# Redesigning a nanobody against a rhodanese domain-containing protein

The target is a rhodanese domain-containing protein from a Pelagibacteraceae bacterium.

Target sequence: MIKQIKSSEVKKFIESNPETVLLDVRTEDEWNSLGKPDTKNFGIKSYFITISQDSNFLESVKQNINKKNQVLVMCAAGGRSMIAANLLANEGYSVLNISDGFSGNKEDPGWKNSGLPSLINI

Starting nanobody, numbered sequentially rather than by an antibody scheme: QVQLVESGGGLVQPGGSLRLSCAASGSISSFSLVGWYRQAPGEQRESVASMINGVSTQYADSVKGRFTISRDNAKNTVALQMNSLKPEDTAVYYCHAIELPRRGYSEYWGQGTQVTVSS

This is the structural model for those sequences.
């Protein structure tokens, strides 16, 4: 069972869990056109690794993210990040899914619409 | 474009069983995630059960041990077997799927089927 966290809860979670990193699994087009989460002021690293149907995604995560980290996984609205979170959990990572993602869904506004720090590079 | 069509909803007494089915217009084996969500009046939509890459299953705590997600590749359907139903299971149930092609992704939702558990 992959546990869920809302984007609005991330700052408080990090205060109690300093070994946290953020993993954004969206596409490069989404990062370039819609922006990226900016976690600099939260004191944690962010990683931008597009989820894919092959093993390249998991290999890229293993090359960049330590299994000692608590991983918060995000996509646009929480769906793709569930696939990523499941793959990482099966590999022994500690994961939470950011259920409303960067852009939000029908239930919650998401990282950007919650006013959380974001980078927009065109 | 893939279409998802749910069936099998209805009225059932507490302790009863129902089997929901979701038929897909495309090949269901191409989905990286298939699953069921539900939404009761005045509540948030919640994930009930999911199957990831055809093999890894996940269940909400409230349904674990009572509900079983399964896939039938020959019929091209995803099913939710719901046993020991409770009034709290009353909701509209939605089929959900995600494809991950080489580039991008596609996400599909069914129209929903009503399940009512009432004496």
């Amino acid at each position: 069972m992959i546990k869920q966290i809302k984007s609005s809860e991330v700052k408080k979670f990090i205060e109690s869990n300093p070994e946290t990193v953020l993993l954004d699994v969206r596409t490069e087009d989404e990062w370039n056109s819609l922006g990226k989460p900016d976690t600099k002021n939260f004191g944690i690293k962010s990683y931008f690794i597009t989820i894919s149907q092959d093993s390249n995604f998991l290999e890229s995560v293993k090359q960049n993210i330590n299994k000692k980290n608590q991983v918060l996984v995000m996509c646009a609205a929480g769906g793709r990040s569930m696939i990523a979170a499941n793959l990482l959990a099966n590999e022994g990572y500690s994961v939470l899914n950011i259920s409303d993602g960067f852009s939000g869904n029908k239930e919650d506004p998401g990282w950007k619409n919650s006013g959380l720090p974001s980078l927009i590079n065109i | 474009q893939v279409q998802l069509v749910e069936s099998g909803g209805g009225l059932v007494q507490p302790g009863g069983s129902l089997r929901l089915s979701c038929a897909a217009s495309g090949s269901i084996s191409s989905f990286s995630l298939v699953g069921w969500y539900r939404q009761a009046p005045g509540e948030q939509r919640e994930s009930v059960a999911s199957m990831i890459n055809g093999v890894s299953t996940q269940y909400a705590d409230s349904v674990k041990g009572r509900f079983t997600i399964s896939r039938d590749n020959a019929k091209n359907t995803v099913a939710l077997q719901m046993n020991s139903l409770k009034p709290e299971d009353t909701a509209v149930y939605y089929c959900h799927a995600i494809e991950l092609p080489r580039r991008g992704y596609s996400e599909y939702w069914g129209q929903g089927t009503q399940v009512t558990v009432s004496s």

All structures and binding outcomes here are computed predictions, not laboratory measurements.

## Round 1: Leu33 to Phe and Ile98 to Gln

With Leu33 to Phe and Ile98 to Gln, predicted binding comes out far weaker than for the starting design. Leu33 in CDR1 rests on the target's Ile83, while Ile98 in CDR3 covers Gly79, Arg80 and Ile83 along that target helix. The variant cannot be placed reliably. Extra bulk or polarity could spoil this hydrophobic fit, but the two effects cannot be separated.

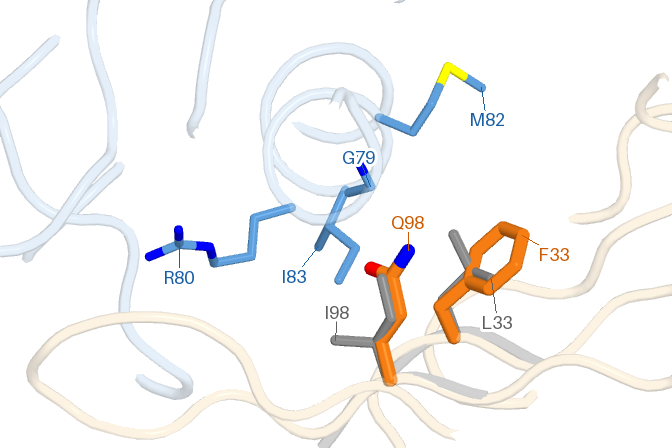
Ile98 to Gln and Leu33 to Phe laid onto the earlier pose, with old side chains gray, new ones orange and target Gly79, Arg80, Met82 and Ile83 blue. Here and below, any dashes link polar atoms that lie close in one sampled model; the text follows the consensus of the predictions, so the two can differ.

## Round 2: Tyr105 to Gln

Tyr105 to Gln leaves the nanobody a weaker predicted binder. This CDR3 tyrosine lies against the target's Arg80 and hydrogen bonds to it, and without it no convincing pose emerges. Glutamine can still form hydrogen bonds, so the likelier loss is the ring's broad packing surface.

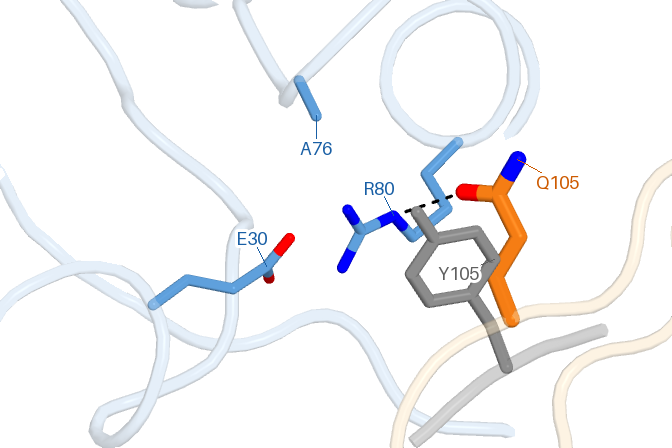
Tyr105 to Gln, with target Glu30, Ala76 and Arg80.

## Round 3: Ser32 to Tyr and Ser56 to Asp

Modelled binding with Ser32 to Tyr and Ser56 to Asp roughly holds, though in a different pose. In CDR1, Ser32 touches target Ile83, whereas the larger tyrosine reaches Ile51, Ser52, Gln53 and Leu87. In CDR2, Asp56 loses the serine's hydrogen bond to target Asn86 and finds no stable partner. Gain and loss may cancel, and neither replacement is kept.

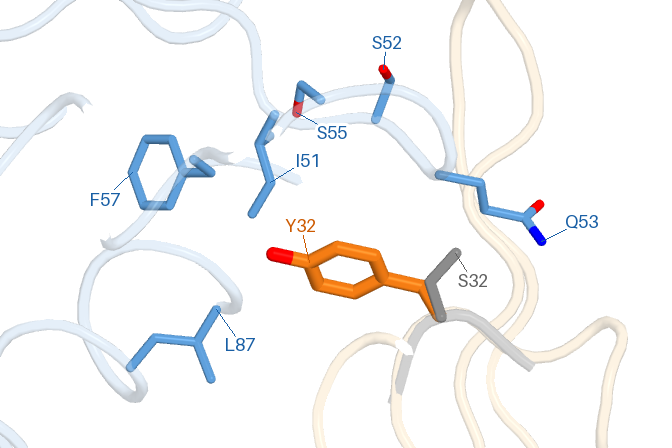
Ser32 to Tyr, with the old binder laid onto the new pose near target Ile51, Ser52, Gln53 and Leu87.

## Round 4: Tyr59 to Phe and Ile98 to Val

The variant carrying Tyr59 to Phe and Ile98 to Val is predicted to engage the target less strongly than the current lead, still the starting design. Its pose is uncertain. Tyr59 in CDR2 only grazes target Met1, so suspicion falls on the shorter valine, which may cover target Gly79, Arg80 and Ile83 less fully than isoleucine.

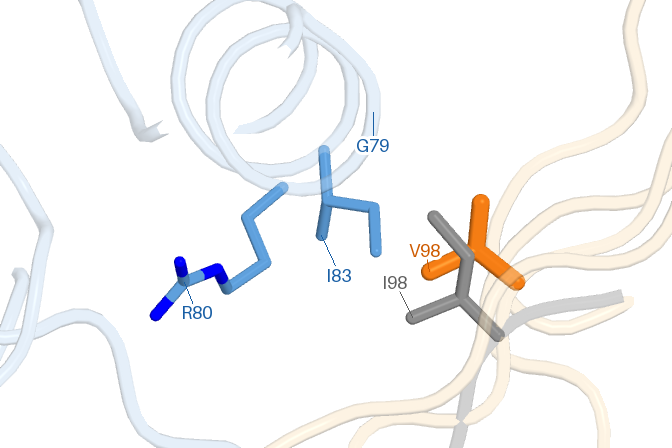
Ile98 to Val, with target Gly79, Arg80 and Ile83.

## Round 5: Leu33 to Val and Asn53 to Phe

The prediction places Leu33 to Val with Asn53 to Phe far below the current lead, without a dependable pose. Valine may fall short of target Ile83, which leucine reaches. Phenylalanine, meanwhile, puts a large ring where CDR2's Asn53 just brushes target Leu87. Either could be responsible.

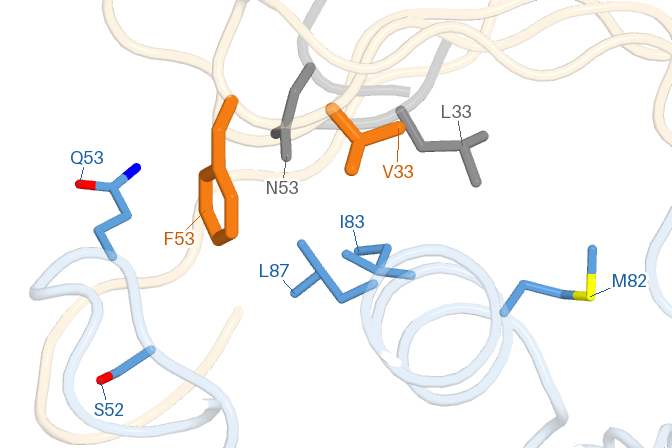
Asn53 to Phe and Leu33 to Val, with target Ser52, Gln53, Met82, Ile83 and Leu87.

## Round 6: Thr57 to Ile and Pro101 to Leu

Here Thr57 to Ile and Pro101 to Leu raise predicted binding, and both are carried forward. Position 57 in CDR2 makes no lasting target contact either way. In CDR3, Pro101 hardly reaches target Gln53, but Leu101 forms a backbone-to-backbone hydrogen bond with it, and neighbouring Leu100 gains packing on target Ser52. Replacing proline frees the backbone and supplies an amide hydrogen, a plausible source of the gain, although Ile57 may contribute.

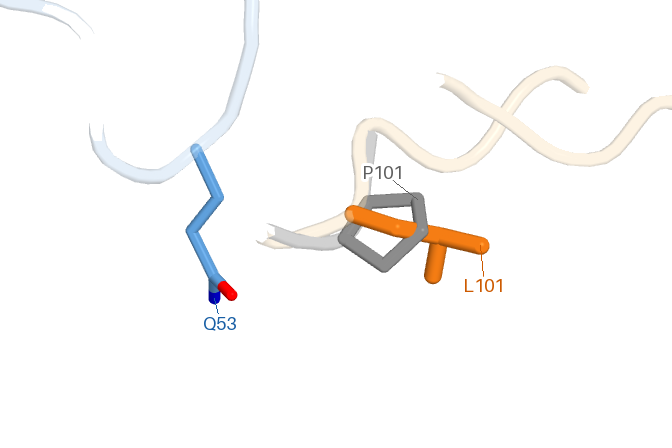
Pro101 to Leu, with target Gln53.

## Round 7: Ile52 to Val and Tyr105 to Asp

With Ile52 to Val and Tyr105 to Asp, computed binding comes out about equal to the current lead, which stays. The pose shifts, and Val52 in CDR2 keeps the isoleucine's contacts with target Ile83 and Asn86 while adding Leu87. Asp105 still lies against target Arg80, adding a salt bridge and a hydrogen bond to its backbone. Losses elsewhere, including framework Gln44's bond to the backbone of target Glu107, may offset this.

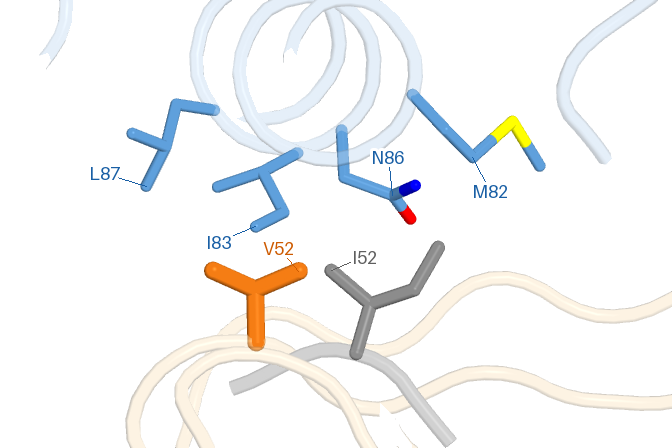
Ile52 to Val, with target Met82, Ile83, Asn86 and Leu87.

## Round 8: Phe31 to Met and Ile98 to Leu

Phe31 to Met and Ile98 to Leu make the nanobody a stronger predicted binder, and both join the current lead. Neither residue at CDR1 position 31 holds a target contact. Ile98, by now resting on target Gly79 and Ile83, gives way to a leucine on Gly79 and Arg80, and the binder's Leu100 also picks up Arg80. Leucine's different branching may suit this helix better, though an indirect effect of Met31 remains possible.

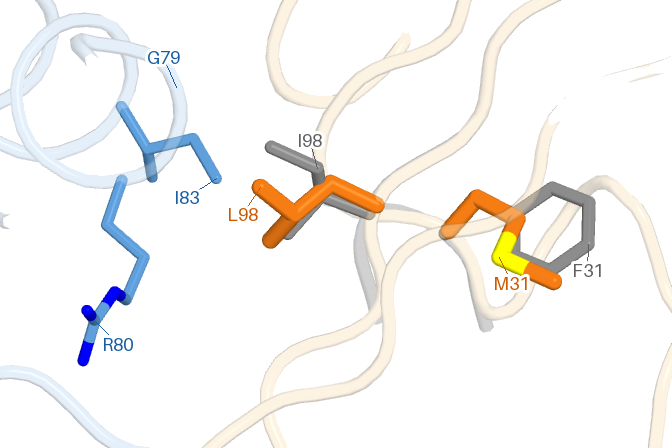
Ile98 to Leu and Phe31 to Met, with target Gly79, Arg80 and Ile83.

## Round 9: Ile52 to Thr and Tyr105 to Asp

Predicted binding with Ile52 to Thr and Tyr105 to Asp worsens. Ile52 covers target Met82, Ile83 and Asn86, but in a shifted pose the smaller, more polar threonine meets only Leu87. Asp105 touches target Gly79 and Arg80, this time without a salt bridge. The binder's Gln58 also loses its bond to the backbone of target Ile2, suggesting that CDR2 is less well seated.

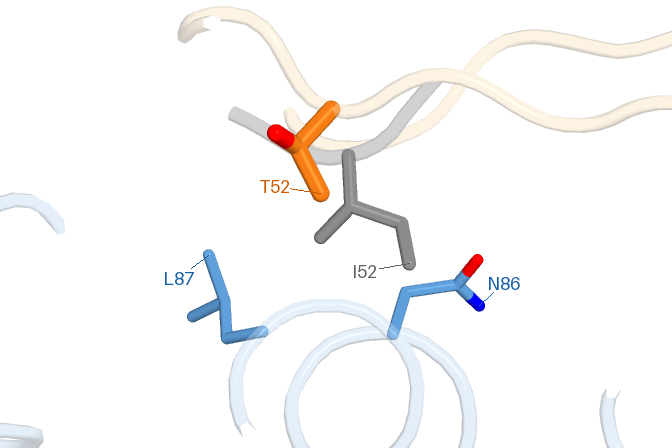
Ile52 to Thr, with the old binder laid onto the new pose near target Asn86 and Leu87.

## Round 10: Leu98 to Ile and Tyr105 to Asp

The variant with Leu98 to Ile and Tyr105 to Asp is expected to engage the target less strongly than the current lead. Restoring isoleucine trades contact with target Arg80 for Ile83. Asp105 forms its salt bridge and backbone hydrogen bond with Arg80, but the binder's Ile52 and Ser56 lose their holds on target Ile83 and Asn86, respectively. The charge pair apparently cannot pay for the other changes.

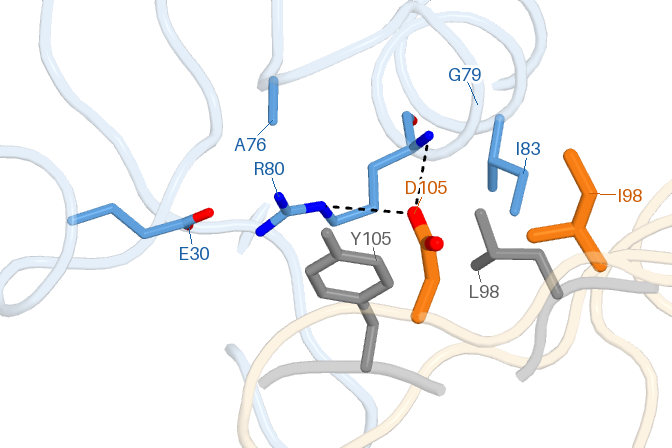
Leu98 to Ile and Tyr105 to Asp, with target Glu30, Ala76, Gly79, Arg80 and Ile83.

## Round 11: Gly54 to Glu

The calculation places Gly54 to Glu above the current lead, and the replacement is kept. Neither residue at this CDR2 position touches the target consistently, so direct contacts do not explain the gain. Next door, Asn53 acquires a hydrogen bond to target Asn86, and framework Arg45 settles against target Glu107. Replacing a flexible glycine may steady the loop.

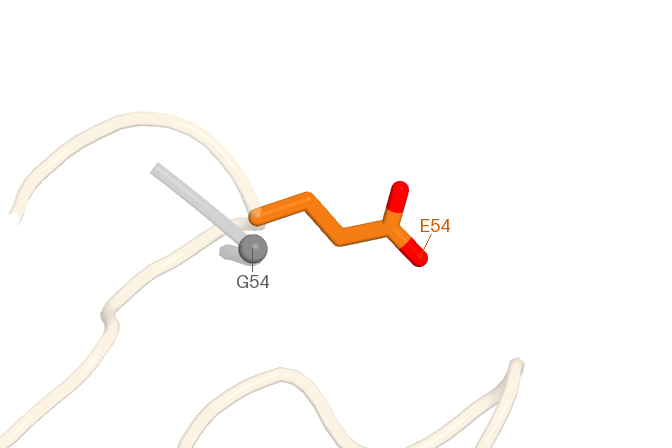
Gly54 to Glu, with no target residue near enough to be drawn.

## Round 12: Gly104 to Arg

Here Gly104 to Arg sharply lowers predicted binding. Gly104 in CDR3 skims target Thr27, and arginine finds no stable partner. Contacts disappear across the interface: binder Arg45 with target Glu107, Asn53 with target Asn86, and Leu100 with target Ser52. The loop may need glycine's small size or unusual backbone freedom.

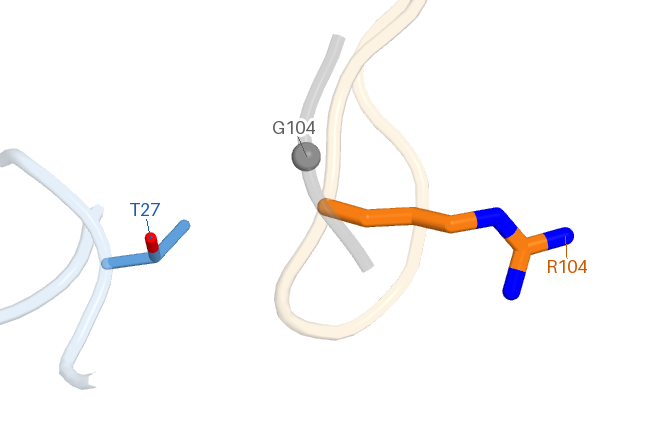
Gly104 to Arg, with target Thr27.

## Round 13: Ser56 to Asn and Gln58 to Asp

With Ser56 to Asn and Gln58 to Asp, modelled binding comes out far weaker than for the current lead. Position 56 moves its hydrogen bond from target Asn86 to Asn90, and the binder's Asn53 also lets go of Asn86. The shorter Asp58 still touches target Met1 and bonds to the Ile2 backbone, but no longer packs against Ile2. Both changes plausibly loosen CDR2's grip.

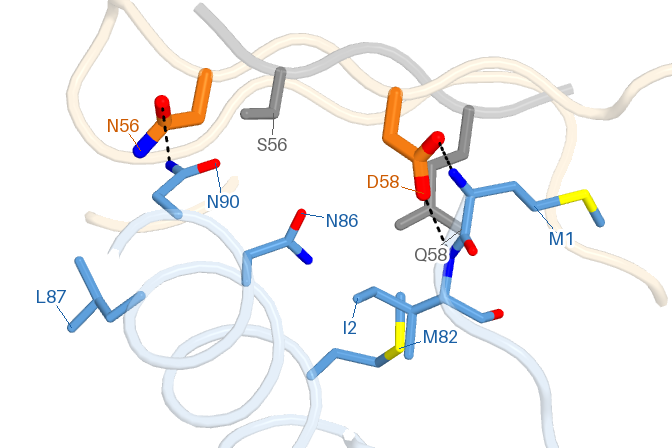
Gln58 to Asp and Ser56 to Asn, with target Met1, Ile2, Asn86 and Asn90.

## Round 14: Ile52 to Asn and Tyr105 to Leu

Ile52 to Asn and Tyr105 to Leu leave a much weaker predicted binder. Asn52 exchanges packing on target Ile83 and Asn86 for a hydrogen bond to the Ile83 backbone and contact with Leu87. Leu105 retains target Arg80 and adds Gly79. The pose shifts, and framework Gln44 and Arg45 lose contacts with target Glu107 and Lys106. As with threonine, a polar residue at 52 may unseat the binder, though position 105 changes in both cases.

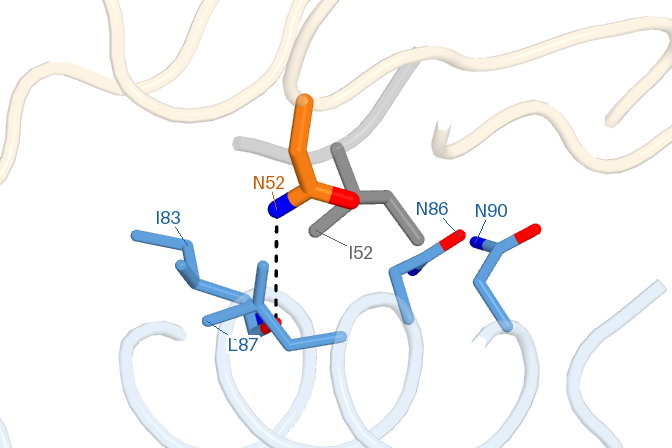
Ile52 to Asn, with the old binder laid onto the new pose near target Ile83, Asn86, Leu87 and Asn90.

## Round 15: Ile52 to Val and Gln58 to Asn

Computed binding with Ile52 to Val and Gln58 to Asn worsens greatly. Valine preserves the contacts with target Ile83 and Asn86. Asn58 keeps the bond to the target's Ile2 backbone but loses glutamine's packing on Met1 and Ile2, suggesting that length matters here. Binder Arg45's salt bridge to target Glu107 also goes, as does Asn53's bond to target Asn86.

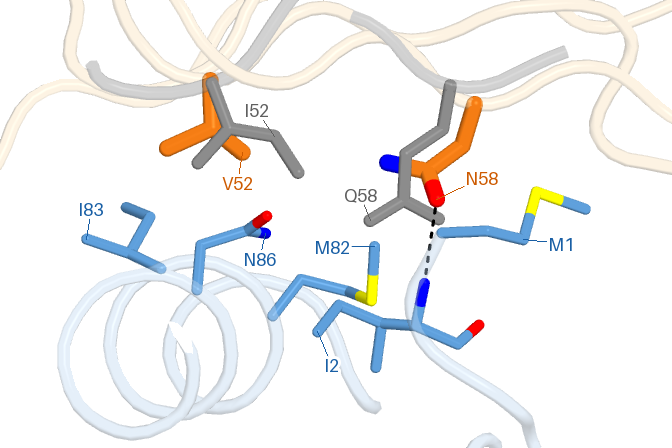
Gln58 to Asn and Ile52 to Val, with target Met1, Ile2, Ile83 and Asn86.

## Round 16: Ser32 to Pro and Arg102 to His

The variant with Ser32 to Pro and Arg102 to His is predicted to bind far less strongly than the current lead. Arg102 in CDR3 lies along target Gln53 and Asp54, forming a salt bridge with the latter. Histidine, shorter and mostly neutral, touches and hydrogen bonds to Asp54 but gives up both the salt bridge and Gln53. That looks costly, although Pro32, while still touching target Ile83, could also strain CDR1.

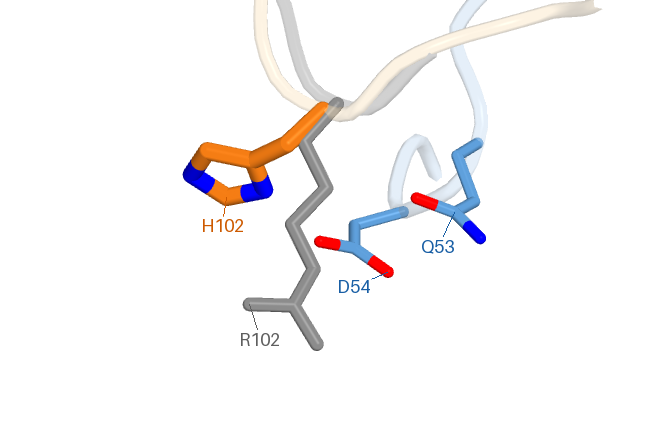
Arg102 to His, with target Gln53 and Asp54.

## Round 17: Leu33 to Ser

The prediction puts Leu33 to Ser far below the current lead. Leucine spans target Gly79 and Ile83, whereas serine reaches only Ile83, and the binder's Asn53 loses its bond to target Asn86. This lone replacement isolates position 33. Because Gly79 has no side chain, the binder probably has to supply the hydrophobic bulk that fills this spot.

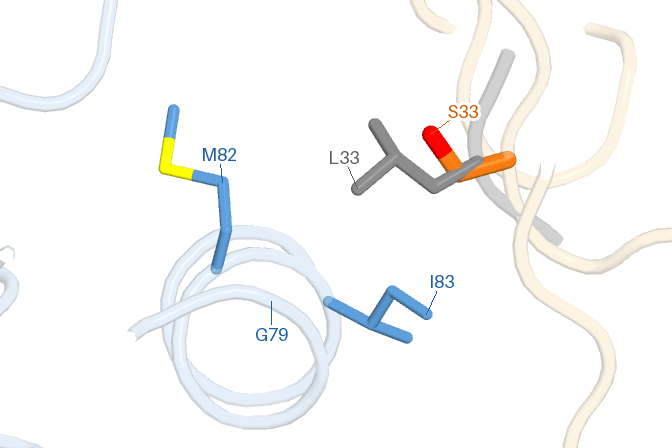
Leu33 to Ser, with target Gly79, Met82 and Ile83.

## Round 18: Ile52 to Val and Gln58 to Asp

Here Ile52 to Val and Gln58 to Asp lower predicted binding. Valine again holds target Ile83 and Asn86. Asp58 retains target Met1 and the Ile2 backbone bond but loses packing on Ile2, and binder Asn53 no longer bonds to target Asn86. The drop is milder than in round 15, which differs only in having Asn58, perhaps because the Met1 contact survives.

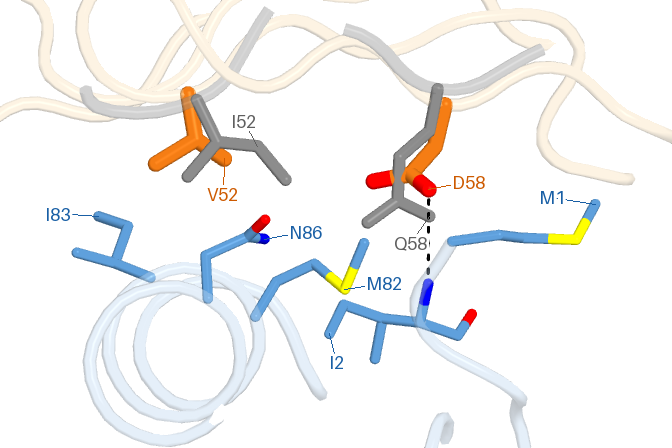
Gln58 to Asp and Ile52 to Val, with target Met1, Ile2, Ile83 and Asn86.

## The final design and what the target wants

The best design is the lead from round 11, predicted to bind far better than the start, with a confidently modelled interface. It carries Phe31 to Met, Gly54 to Glu, Thr57 to Ile, Ile98 to Leu and Pro101 to Leu.

Final sequence: QVQLVESGGGLVQPGGSLRLSCAASGSISSMSLVGWYRQAPGEQRESVASMINEVSIQYADSVKGRFTISRDNAKNTVALQMNSLKPEDTAVYYCHALELLRRGYSEYWGQGTQVTVSS

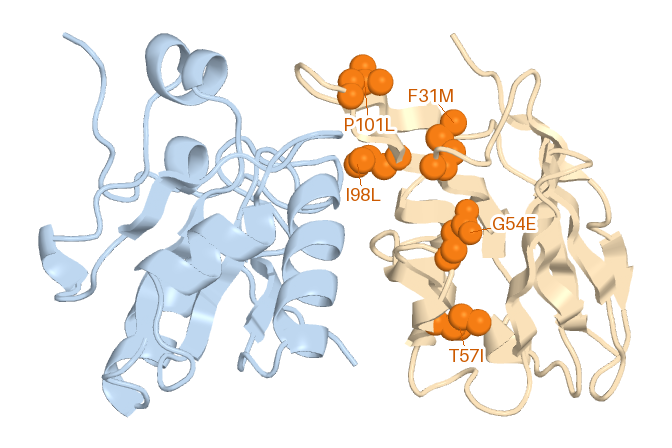
The whole final complex, with the target pale blue, the binder pale orange and side chains that differ from the start as orange spheres.

The predictions favor aliphatic side chains over the target helix bearing Gly79, Arg80 and Ile83, supplied by the binder's Leu33, Ile52, Leu98 and Leu100, with Tyr105's ring against Arg80. Around this core they favor polar partners of the right reach: Asn53 and Ser56 for target Asn86, and Gln58 for target Met1 and Ile2. In CDR3, Leu101's backbone pairs with target Gln53, while Arg102 and Arg103 form salt bridges with target Asp54 and Asp29, respectively. Framework Gln44 and Arg45 hold target Glu107. Glutamate is preferred to glycine at binder position 54, despite making no stable contact.

The clearest things to avoid in the binder, each tested alone, are serine at 33, arginine at 104 and glutamine at 105. Paired replacements argue more tentatively against polar residues at 52 or 98, shorter ones at 58, and losing the charge at 102. The predictions favor keeping the existing fit intact, since a new salt bridge to target Arg80 brings no net gain in variants that lose contacts elsewhere.